Biochemist: How does this 66-residue minibinder sit on its target, a translational machinery protein from Bacteroidota?

The target: MTPRKKSGVWMDHSMAYLIELASEHTEPTTIESPFTQEVKIESLGKSEHIMHNKQQDLQWVYYKQLGDTIKNYDEVLLFGPSTAKNELANLLKTDHHFDKIKVVIENAEKMTENQMQAFVRDHFSKQ

The starting design: QDDEEKADALYNRLIRALFPSDSAEELEAAHEDFISKTSDETYIQRAREIYYLFLSLILESERARQ

Here is the predicted structure of the unmutated complex.
């Protein structure tokens, strides 16, 4: 039986932490929404319409980046407090690249990186 | 008004083509198709920006697979 590659992703609309089950004990990889970075920098009076379009477009980029990362695994646990994980999962369901990848969703509150690692280990230990 | 609604619908179709793609050629074709069908300069600039962002992700993904 070939070992399955497994990971967890704690995420909200601003940040994602990739936690690999089979890797050495290292810090998780982080992926930050590009919109969060731009909002922190921009203080000028842009119109609400331009900001909404920018937010929407950069959210697509954020989800694309996460999807590209998820392609490396056979099974992924998406967890976190917001609807971001559900939105991503819905996108992946319509993309044939993900037909063979098992994606599981669980609600979870904001937590520390150590708690994220424990959450992921606990999830996959029940298989 | 009607032209903006048509441009918005074309933009959503562009995103649906860009998002699942892992081919720079597919991204370019989808981007050029959108540009050929809209005259709204705001959407043209918006499409250019997201095209380059998606392209950069594909190129980074290709380097990681080397």
């Amino acid at each position: 039986m070939t070992p399955r590659k497994k990971s967890g992703v704690w995420m909200d609309h601003s940040m994602a932490y990739l936690i690999e089950l089979a890797s050495e004990h290292t810090e998780p990889t982080t992926i930050e929404s590009p919109f969060t970075q731009e909002v922190k920098i921009e203080s000028l009076g842009k119109s609400e319409h331009i900001m909404h379009n920018k937010q929407q477009d950069l959210q697509w980029v954020y989800y694309k980046q996460l999807g590209d990362t998820i392609k490396n695994y056979d099974e992924v646990l998406l967890f976190g407090p917001s609807t971001a994980k559900n939105e991503l999962a819905n996108l992946l369901k319509t993309d044939h690249h993900f037909d063979k990848i098992k994606v599981v969703i669980e609600n979870a509150e904001k937590m520390t990186e150590n708690q994220m690692q424990a959450f992921v280990r606990d999830h996959f230990s029940k298989q | 008004q009607d032209d903006e609604e048509k441009a918005d619908a074309l933009y959503n179709r562009l995103i649906r083509a860009l998002f699942p793609s892992d081919s720079a050629e597919e991204l370019e074709a989808a981007h050029e198709d959108f540009i050929s069908k809209t005259s709204d300069e705001t959407y043209i600039q918006r499409a250019r920006e997201i095209y380059y962002l998606f392209l950069s992700l594909i190129l980074e993904s290709e380097r990681a697979r080397q």

Structural biologist: All structures and outcomes here are computed, not measured. The binder presents helices 1 and 3 to a mostly helical site. Its Ile15, Phe19 and Phe54 gather around target Trp60, while its Tyr11, Arg46 and Ile50 meet target Asp57. Each mutant is compared with the parent sequence, the best design so far.

Biochemist: What happens on changing binder arginine 46 to tyrosine?

Structural biologist: Predicted binding is greatly reduced. From helix 3, arginine forms a salt bridge with target Asp57, hydrogen-bonds to Gln56 and touches Asn53. Tyrosine trades these for contact with target Ile50, probably poor compensation for a charge pair.

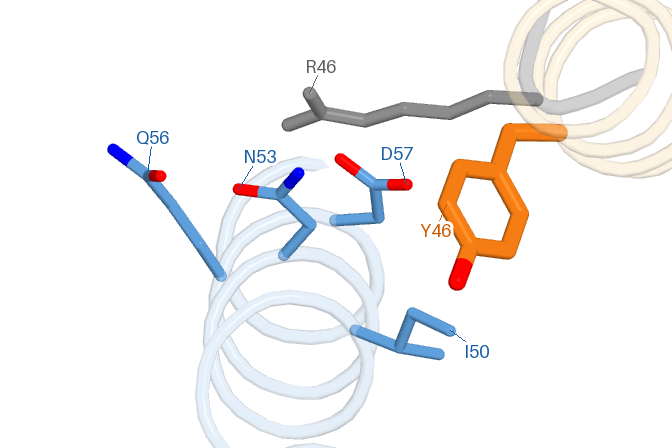
Arginine 46 (gray) to tyrosine (orange), with target Ile50, Asn53, Gln56 and Asp57 in blue. Each close-up shows one of several predicted models, with close polar atoms joined by dashes; the description keeps to bonds found in a majority of the models.

Biochemist: And asparagine 12 to glutamine?

Structural biologist: That ranks higher and becomes the parent sequence. Neither amide makes lasting contact with the target from this helix 1 position, and binder Asp22 loses a hydrogen bond to target His97. The contacts don't explain the gain.

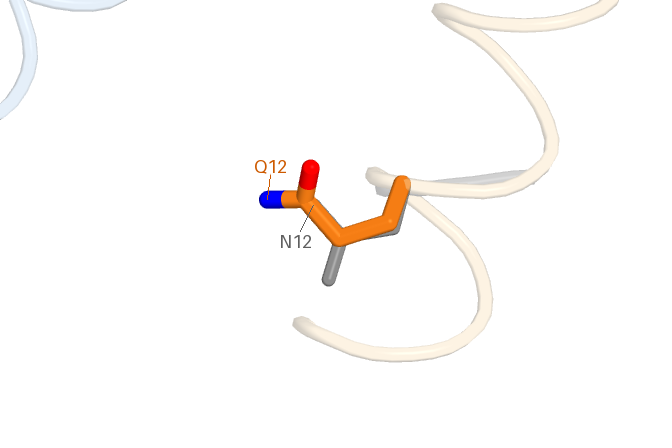
Asparagine 12 to glutamine, with no target residue close enough to draw.

Biochemist: How about phenylalanine 54 to tyrosine?

Structural biologist: It scores below the parent sequence. Both rings reach from helix 3 to target Trp60, Val61 and Lys64, though binder Pro20 loses its backbone hydrogen bond to target His97. The added hydroxyl may be awkward in these largely nonpolar surroundings.

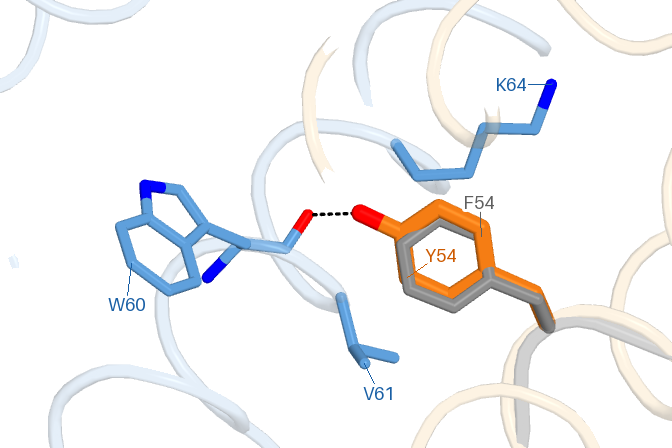
Phenylalanine 54 to tyrosine, beside target Trp60, Val61 and Lys64.

Biochemist: What about isoleucine 50 to arginine with phenylalanine 54 to methionine?

Structural biologist: Predicted affinity falls sharply. The original helix 3 residues cover target Asp57, Trp60, Val61 and Lys64, whereas the mutant cannot be placed reliably. Disrupted hydrophobic packing is plausible, but neither mutation can be singled out.

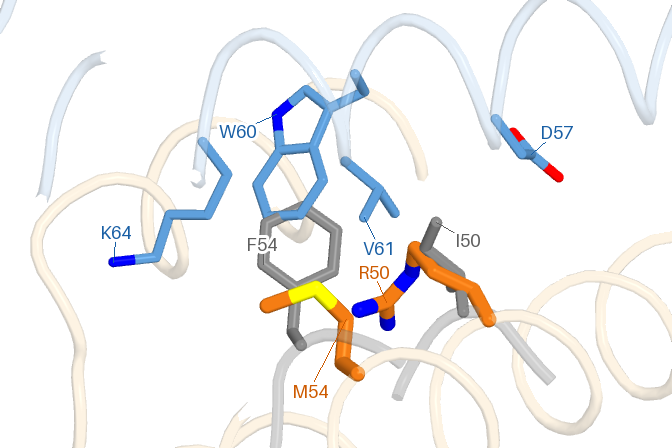
Isoleucine 50 to arginine and phenylalanine 54 to methionine, with target Asp57, Trp60, Val61 and Lys64.

Biochemist: Suppose arginine 46 to tyrosine and phenylalanine 54 to tyrosine come together?

Structural biologist: The pair ranks far lower, with no dependable binding arrangement. Each mutation is unfavorable alone, and tyrosine cannot replace the salt bridge to target Asp57.

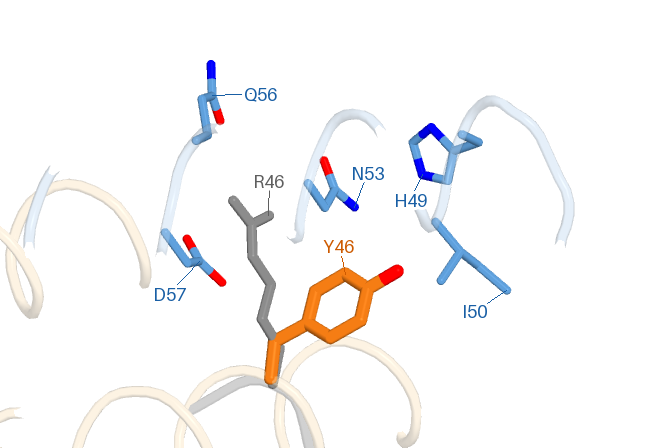
Arginine 46 to tyrosine, overlaid on the earlier pose, near target Asn53, Gln56 and Asp57.

Biochemist: What does leucine 57 to phenylalanine do?

Structural biologist: It is predicted to be deleterious. Leucine, on helix 3, rests against target Val61, Lys64 and Gln65. The ring loses Lys64, suggesting a poorer fit, despite new contacts elsewhere, including binder Arg16 with target Trp60.

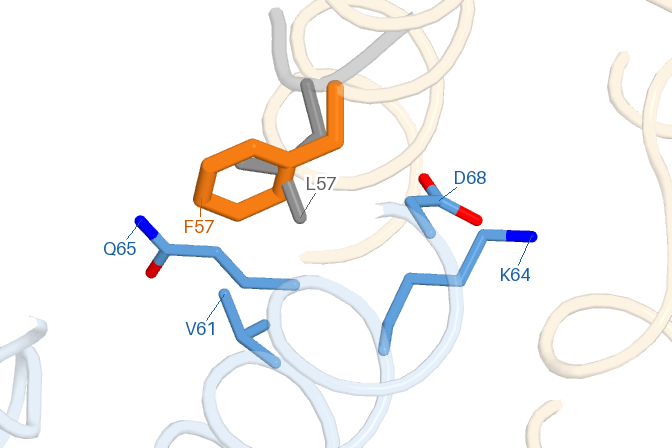
Leucine 57 to phenylalanine, with target Val61, Lys64 and Gln65.

Biochemist: And isoleucine 50 to tyrosine?

Structural biologist: This mutant scores far below the parent sequence. Isoleucine lies against target Asp57, where a large ring might crowd the neighboring polar contacts. The mutant's placement is too uncertain to confirm that.

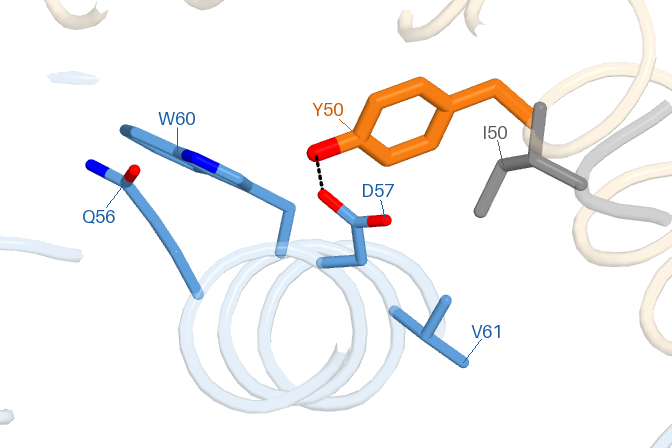
Isoleucine 50 to tyrosine, near target Gln56, Asp57, Trp60 and Val61.

Biochemist: How does arginine 46 to tryptophan fare alongside leucine 53 to tyrosine?

Structural biologist: Predicted binding is much reduced, and the binder sits differently. Tryptophan gives up the salt bridge to target Asp57 and meets Ser43, Ile50, Met51 and Lys54. Tyrosine, also on helix 3, keeps leucine's contact with target Val61, adding Pro34 and a hydrogen bond to the Glu32 backbone. These new contacts apparently cannot replace the original arrangement.

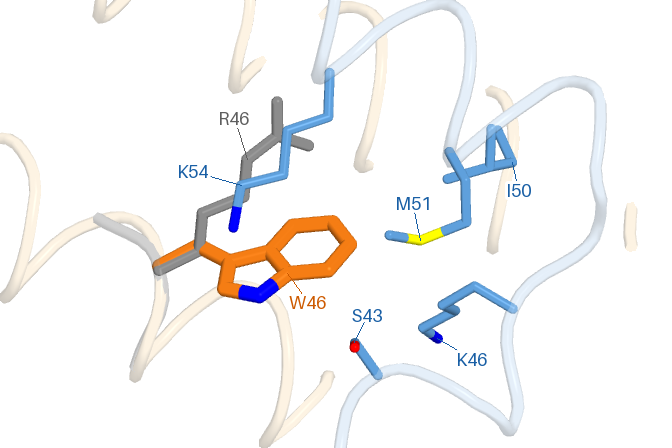
Arginine 46 to tryptophan, with the old binder overlaid on the new pose, near target Ser43, Ile50, Met51 and Lys54.

Biochemist: What of arginine 46 to asparagine plus leucine 57 to methionine?

Structural biologist: Together they rank far lower, and no trustworthy pose emerges. Short, neutral asparagine cannot keep the salt bridge to target Asp57, a likely cost, although methionine's share is unknown.

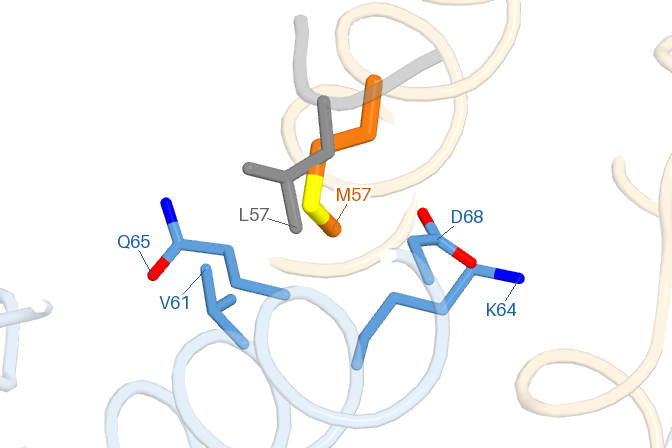
Leucine 57 to methionine, with target Val61, Lys64 and Gln65.

Biochemist: And leucine 57 to tyrosine?

Structural biologist: Predicted affinity falls steeply. Tyrosine gains a hydrogen bond to target Asp68 but leaves Val61. Binder Phe19 loses target Trp60, while binder Asp22 pairs with target Lys71 but approaches the like-charged Asp68. The ring seems to unsettle the wider interface.

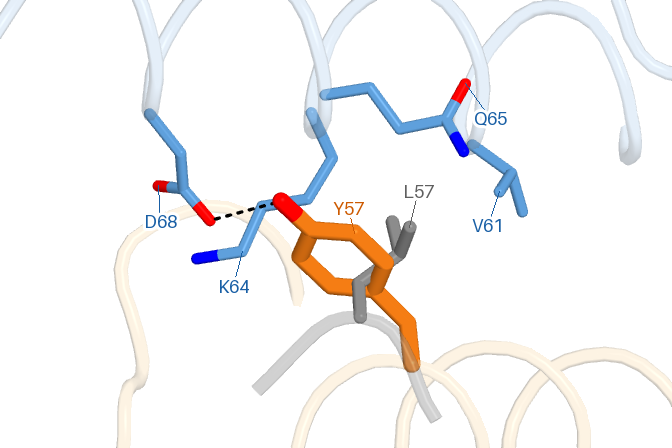
Leucine 57 to tyrosine, beside target Val61, Lys64, Gln65 and Asp68.

Biochemist: What happens with isoleucine 15 to phenylalanine?

Structural biologist: It is predicted to be strongly deleterious. This helix 1 residue keeps target Trp60 and adds Asp57, but binder Tyr11 loses its packing against that aspartate. Binder Asp22 again nears target Asp68 and Lys71. Perhaps the extra bulk displaces its neighbors.

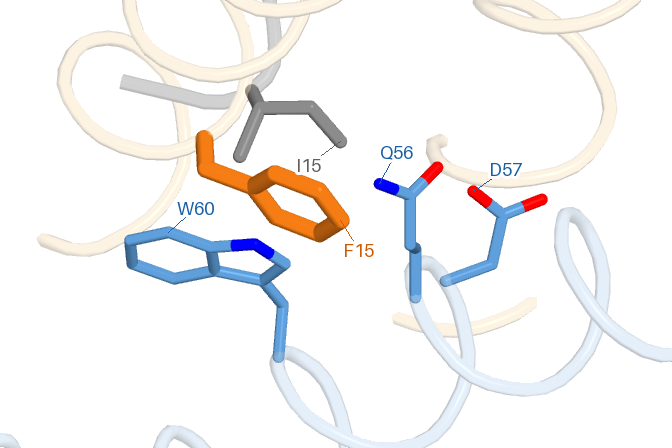
Isoleucine 15 to phenylalanine, with target Gln56, Asp57 and Trp60.

Biochemist: How about proline 20 to isoleucine?

Structural biologist: Predicted binding is improved, and the mutation is carried forward. Isoleucine still touches target Asp95 but loses the backbone hydrogen bond to His97. Binder Asp22 gains a salt bridge with target Lys71 and a hydrogen bond to His97, and binder Ile15 reaches target Asp57. Removing rigid proline may let the end of helix 1 and the following loop settle better.

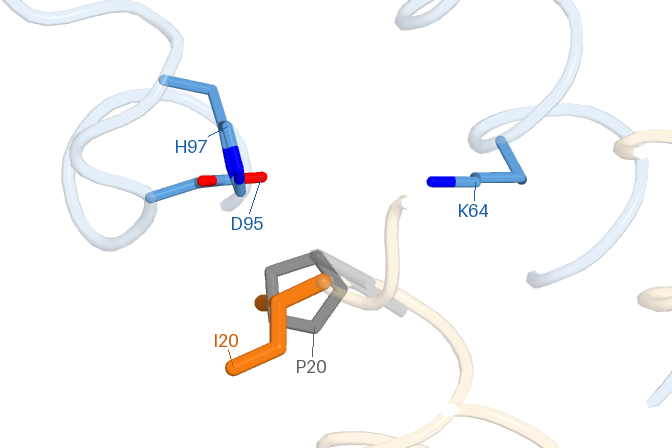
Proline 20 to isoleucine, near target Lys64, Asp95 and His97.

Biochemist: And isoleucine 58 to leucine?

Structural biologist: That is predicted to be neutral, so the parent sequence stays. Neither side chain consistently reaches the target from this helix 3 position.

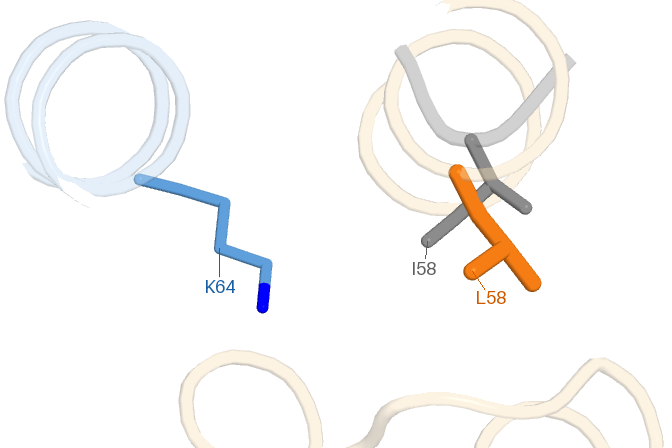
Isoleucine 58 to leucine, with target Lys64.

Biochemist: What about leucine 53 to isoleucine?

Structural biologist: Predicted binding is essentially unchanged, and leucine stays. Both isomers touch target Val61, which seems to accept either shape.

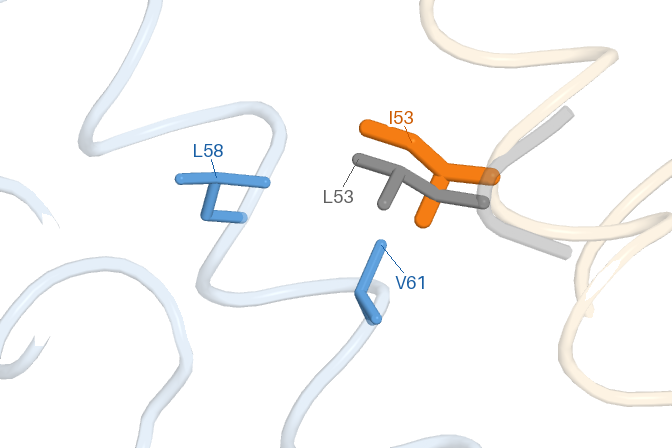
Leucine 53 to isoleucine, beside target Leu58 and Val61.

Biochemist: What does arginine 46 to histidine do?

Structural biologist: The mutant ranks far lower. Histidine keeps target Asn53 but loses the salt bridge to Asp57, which also slips away from binder Ile15. Being shorter and mostly uncharged, it probably lacks what the other replacements lack: a positive charge with enough reach.

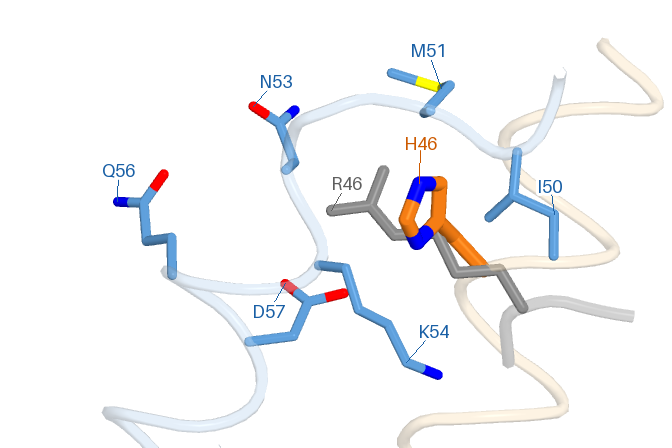
Arginine 46 to histidine, with target Asn53, Gln56 and Asp57.

Biochemist: And alanine 9 to arginine with leucine 57 to valine?

Structural biologist: Predicted affinity rises, and both enter the parent sequence. Position 9, on helix 1, has no persistent target contact either way. Valine keeps target Lys64 and Gln65, though it and binder Phe54 lose target Val61. Binder Ile58 now meets target Lys64, and binder Ser61 hydrogen-bonds to target Asp68. A smaller side chain may let this end of helix 3 approach, but neither mutation is tested alone.

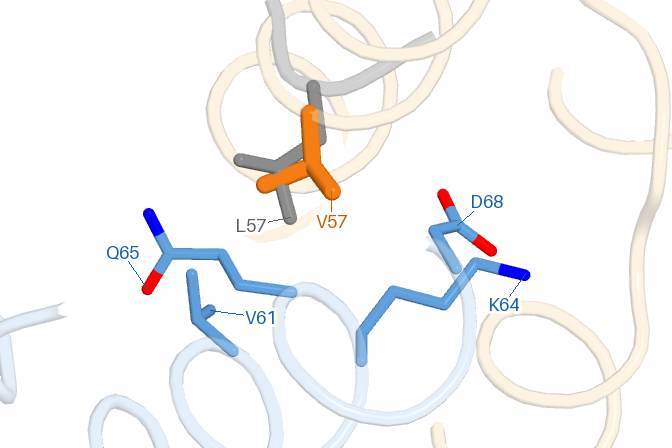
Leucine 57 to valine, with target Val61, Lys64, Gln65 and Asp68.

Biochemist: How does phenylalanine 19 to methionine fare with valine 57 to leucine?

Structural biologist: It scores far below the parent sequence. From helix 1, phenylalanine spans target Trp60, Tyr63, Lys64, Leu91 and Leu92, and methionine misses both leucines. Binder Leu57 regains target Val61, but binder Arg16, Glu49 and Ile58 lose their respective contacts with target Trp60, Lys54 and Lys64. An underfilled hydrophobic patch may contribute, though the two mutations' effects can't be separated.

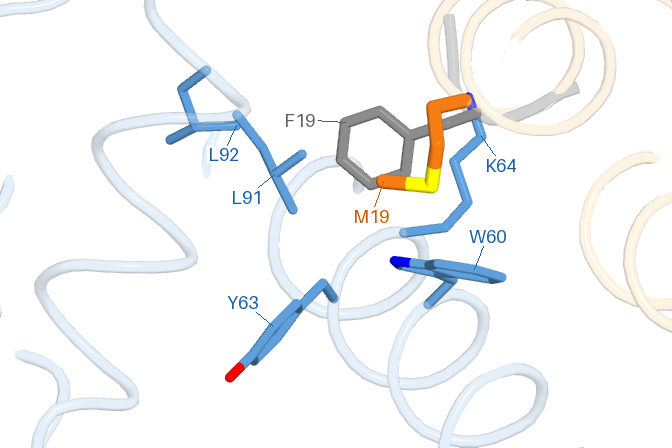
Phenylalanine 19 to methionine, among target Trp60, Tyr63, Lys64, Leu91 and Leu92.

Biochemist: What about valine 57 to lysine?

Structural biologist: Predicted binding is sharply reduced. Lysine touches target Val61 and hydrogen-bonds to Gln65 but leaves Lys64, possibly through charge repulsion. The salt bridge between binder Glu49 and target Lys54 also disappears.

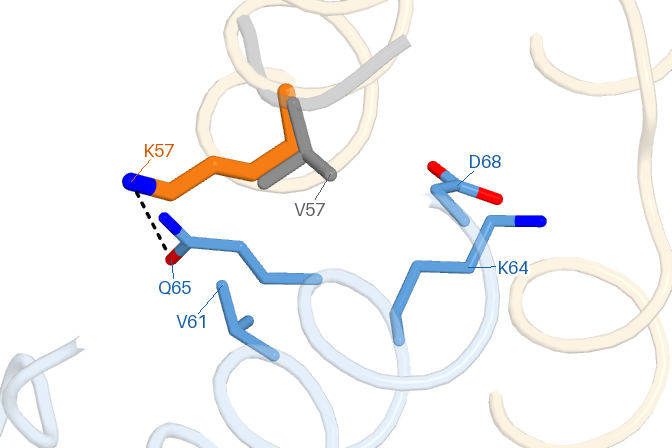
Valine 57 to lysine, near target Val61, Lys64 and Gln65.

Biochemist: And arginine 65 to leucine?

Structural biologist: It ranks lower. At the end of helix 3, arginine only grazes target Asp68 and Asn72, and leucine just brushes Asn72. Binder Glu49 again loses its salt bridge. A weak attraction to target Asp68 might matter, but such faint contacts explain little.

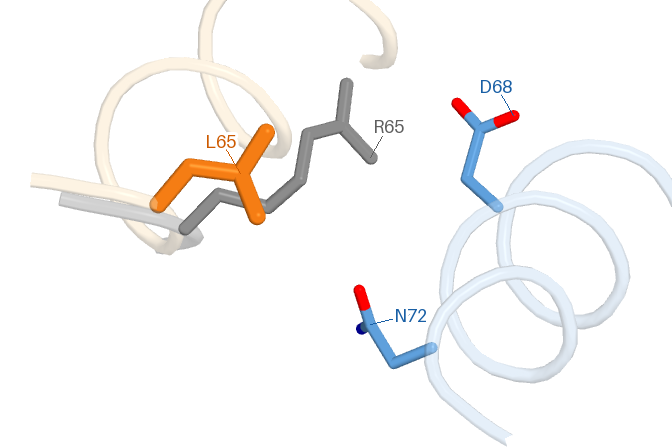
Arginine 65 to leucine, with target Asp68 and Asn72.

Biochemist: Which design comes out best overall?

Structural biologist: The one combining alanine 9 to arginine, asparagine 12 to glutamine, proline 20 to isoleucine and leucine 57 to valine. It ranks far higher than the start, with a confidently predicted interface.

Its sequence: QDDEEKADRLYQRLIRALFISDSAEELEAAHEDFISKTSDETYIQRAREIYYLFLSVILESERARQ

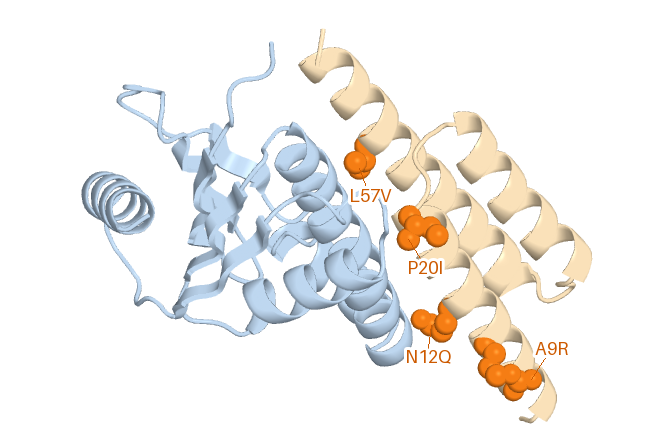
The final complex, with the target pale blue, the binder pale orange and side chains that differ from the start as orange spheres.

Biochemist: So what does this target want from a binder?

Structural biologist: The predictions favor a hydrophobic center flanked by charge pairs. Binder Ile15, Phe19 and Phe54 surround target Trp60, with the Phe19 ring extending to target Leu91 and Leu92. On one side, target Asp57 takes a salt bridge from binder Arg46, a hydrogen bond from Tyr11 and packing from Ile50, while binder Glu49 pairs with target Lys54. On the other, binder Asp22 pairs with target Lys71, and binder Ser61 hydrogen-bonds to target Asp68.

On the binder, they also favor isoleucine over proline at 20, leucine or isoleucine at 53, a compact aliphatic residue at 57 and arginine over leucine at 65. They disfavor replacing Arg46, putting aromatic rings at 15, 50 or 57, adding a hydroxyl to Phe54, or placing lysine at 57, even where the new side chain makes a contact of its own.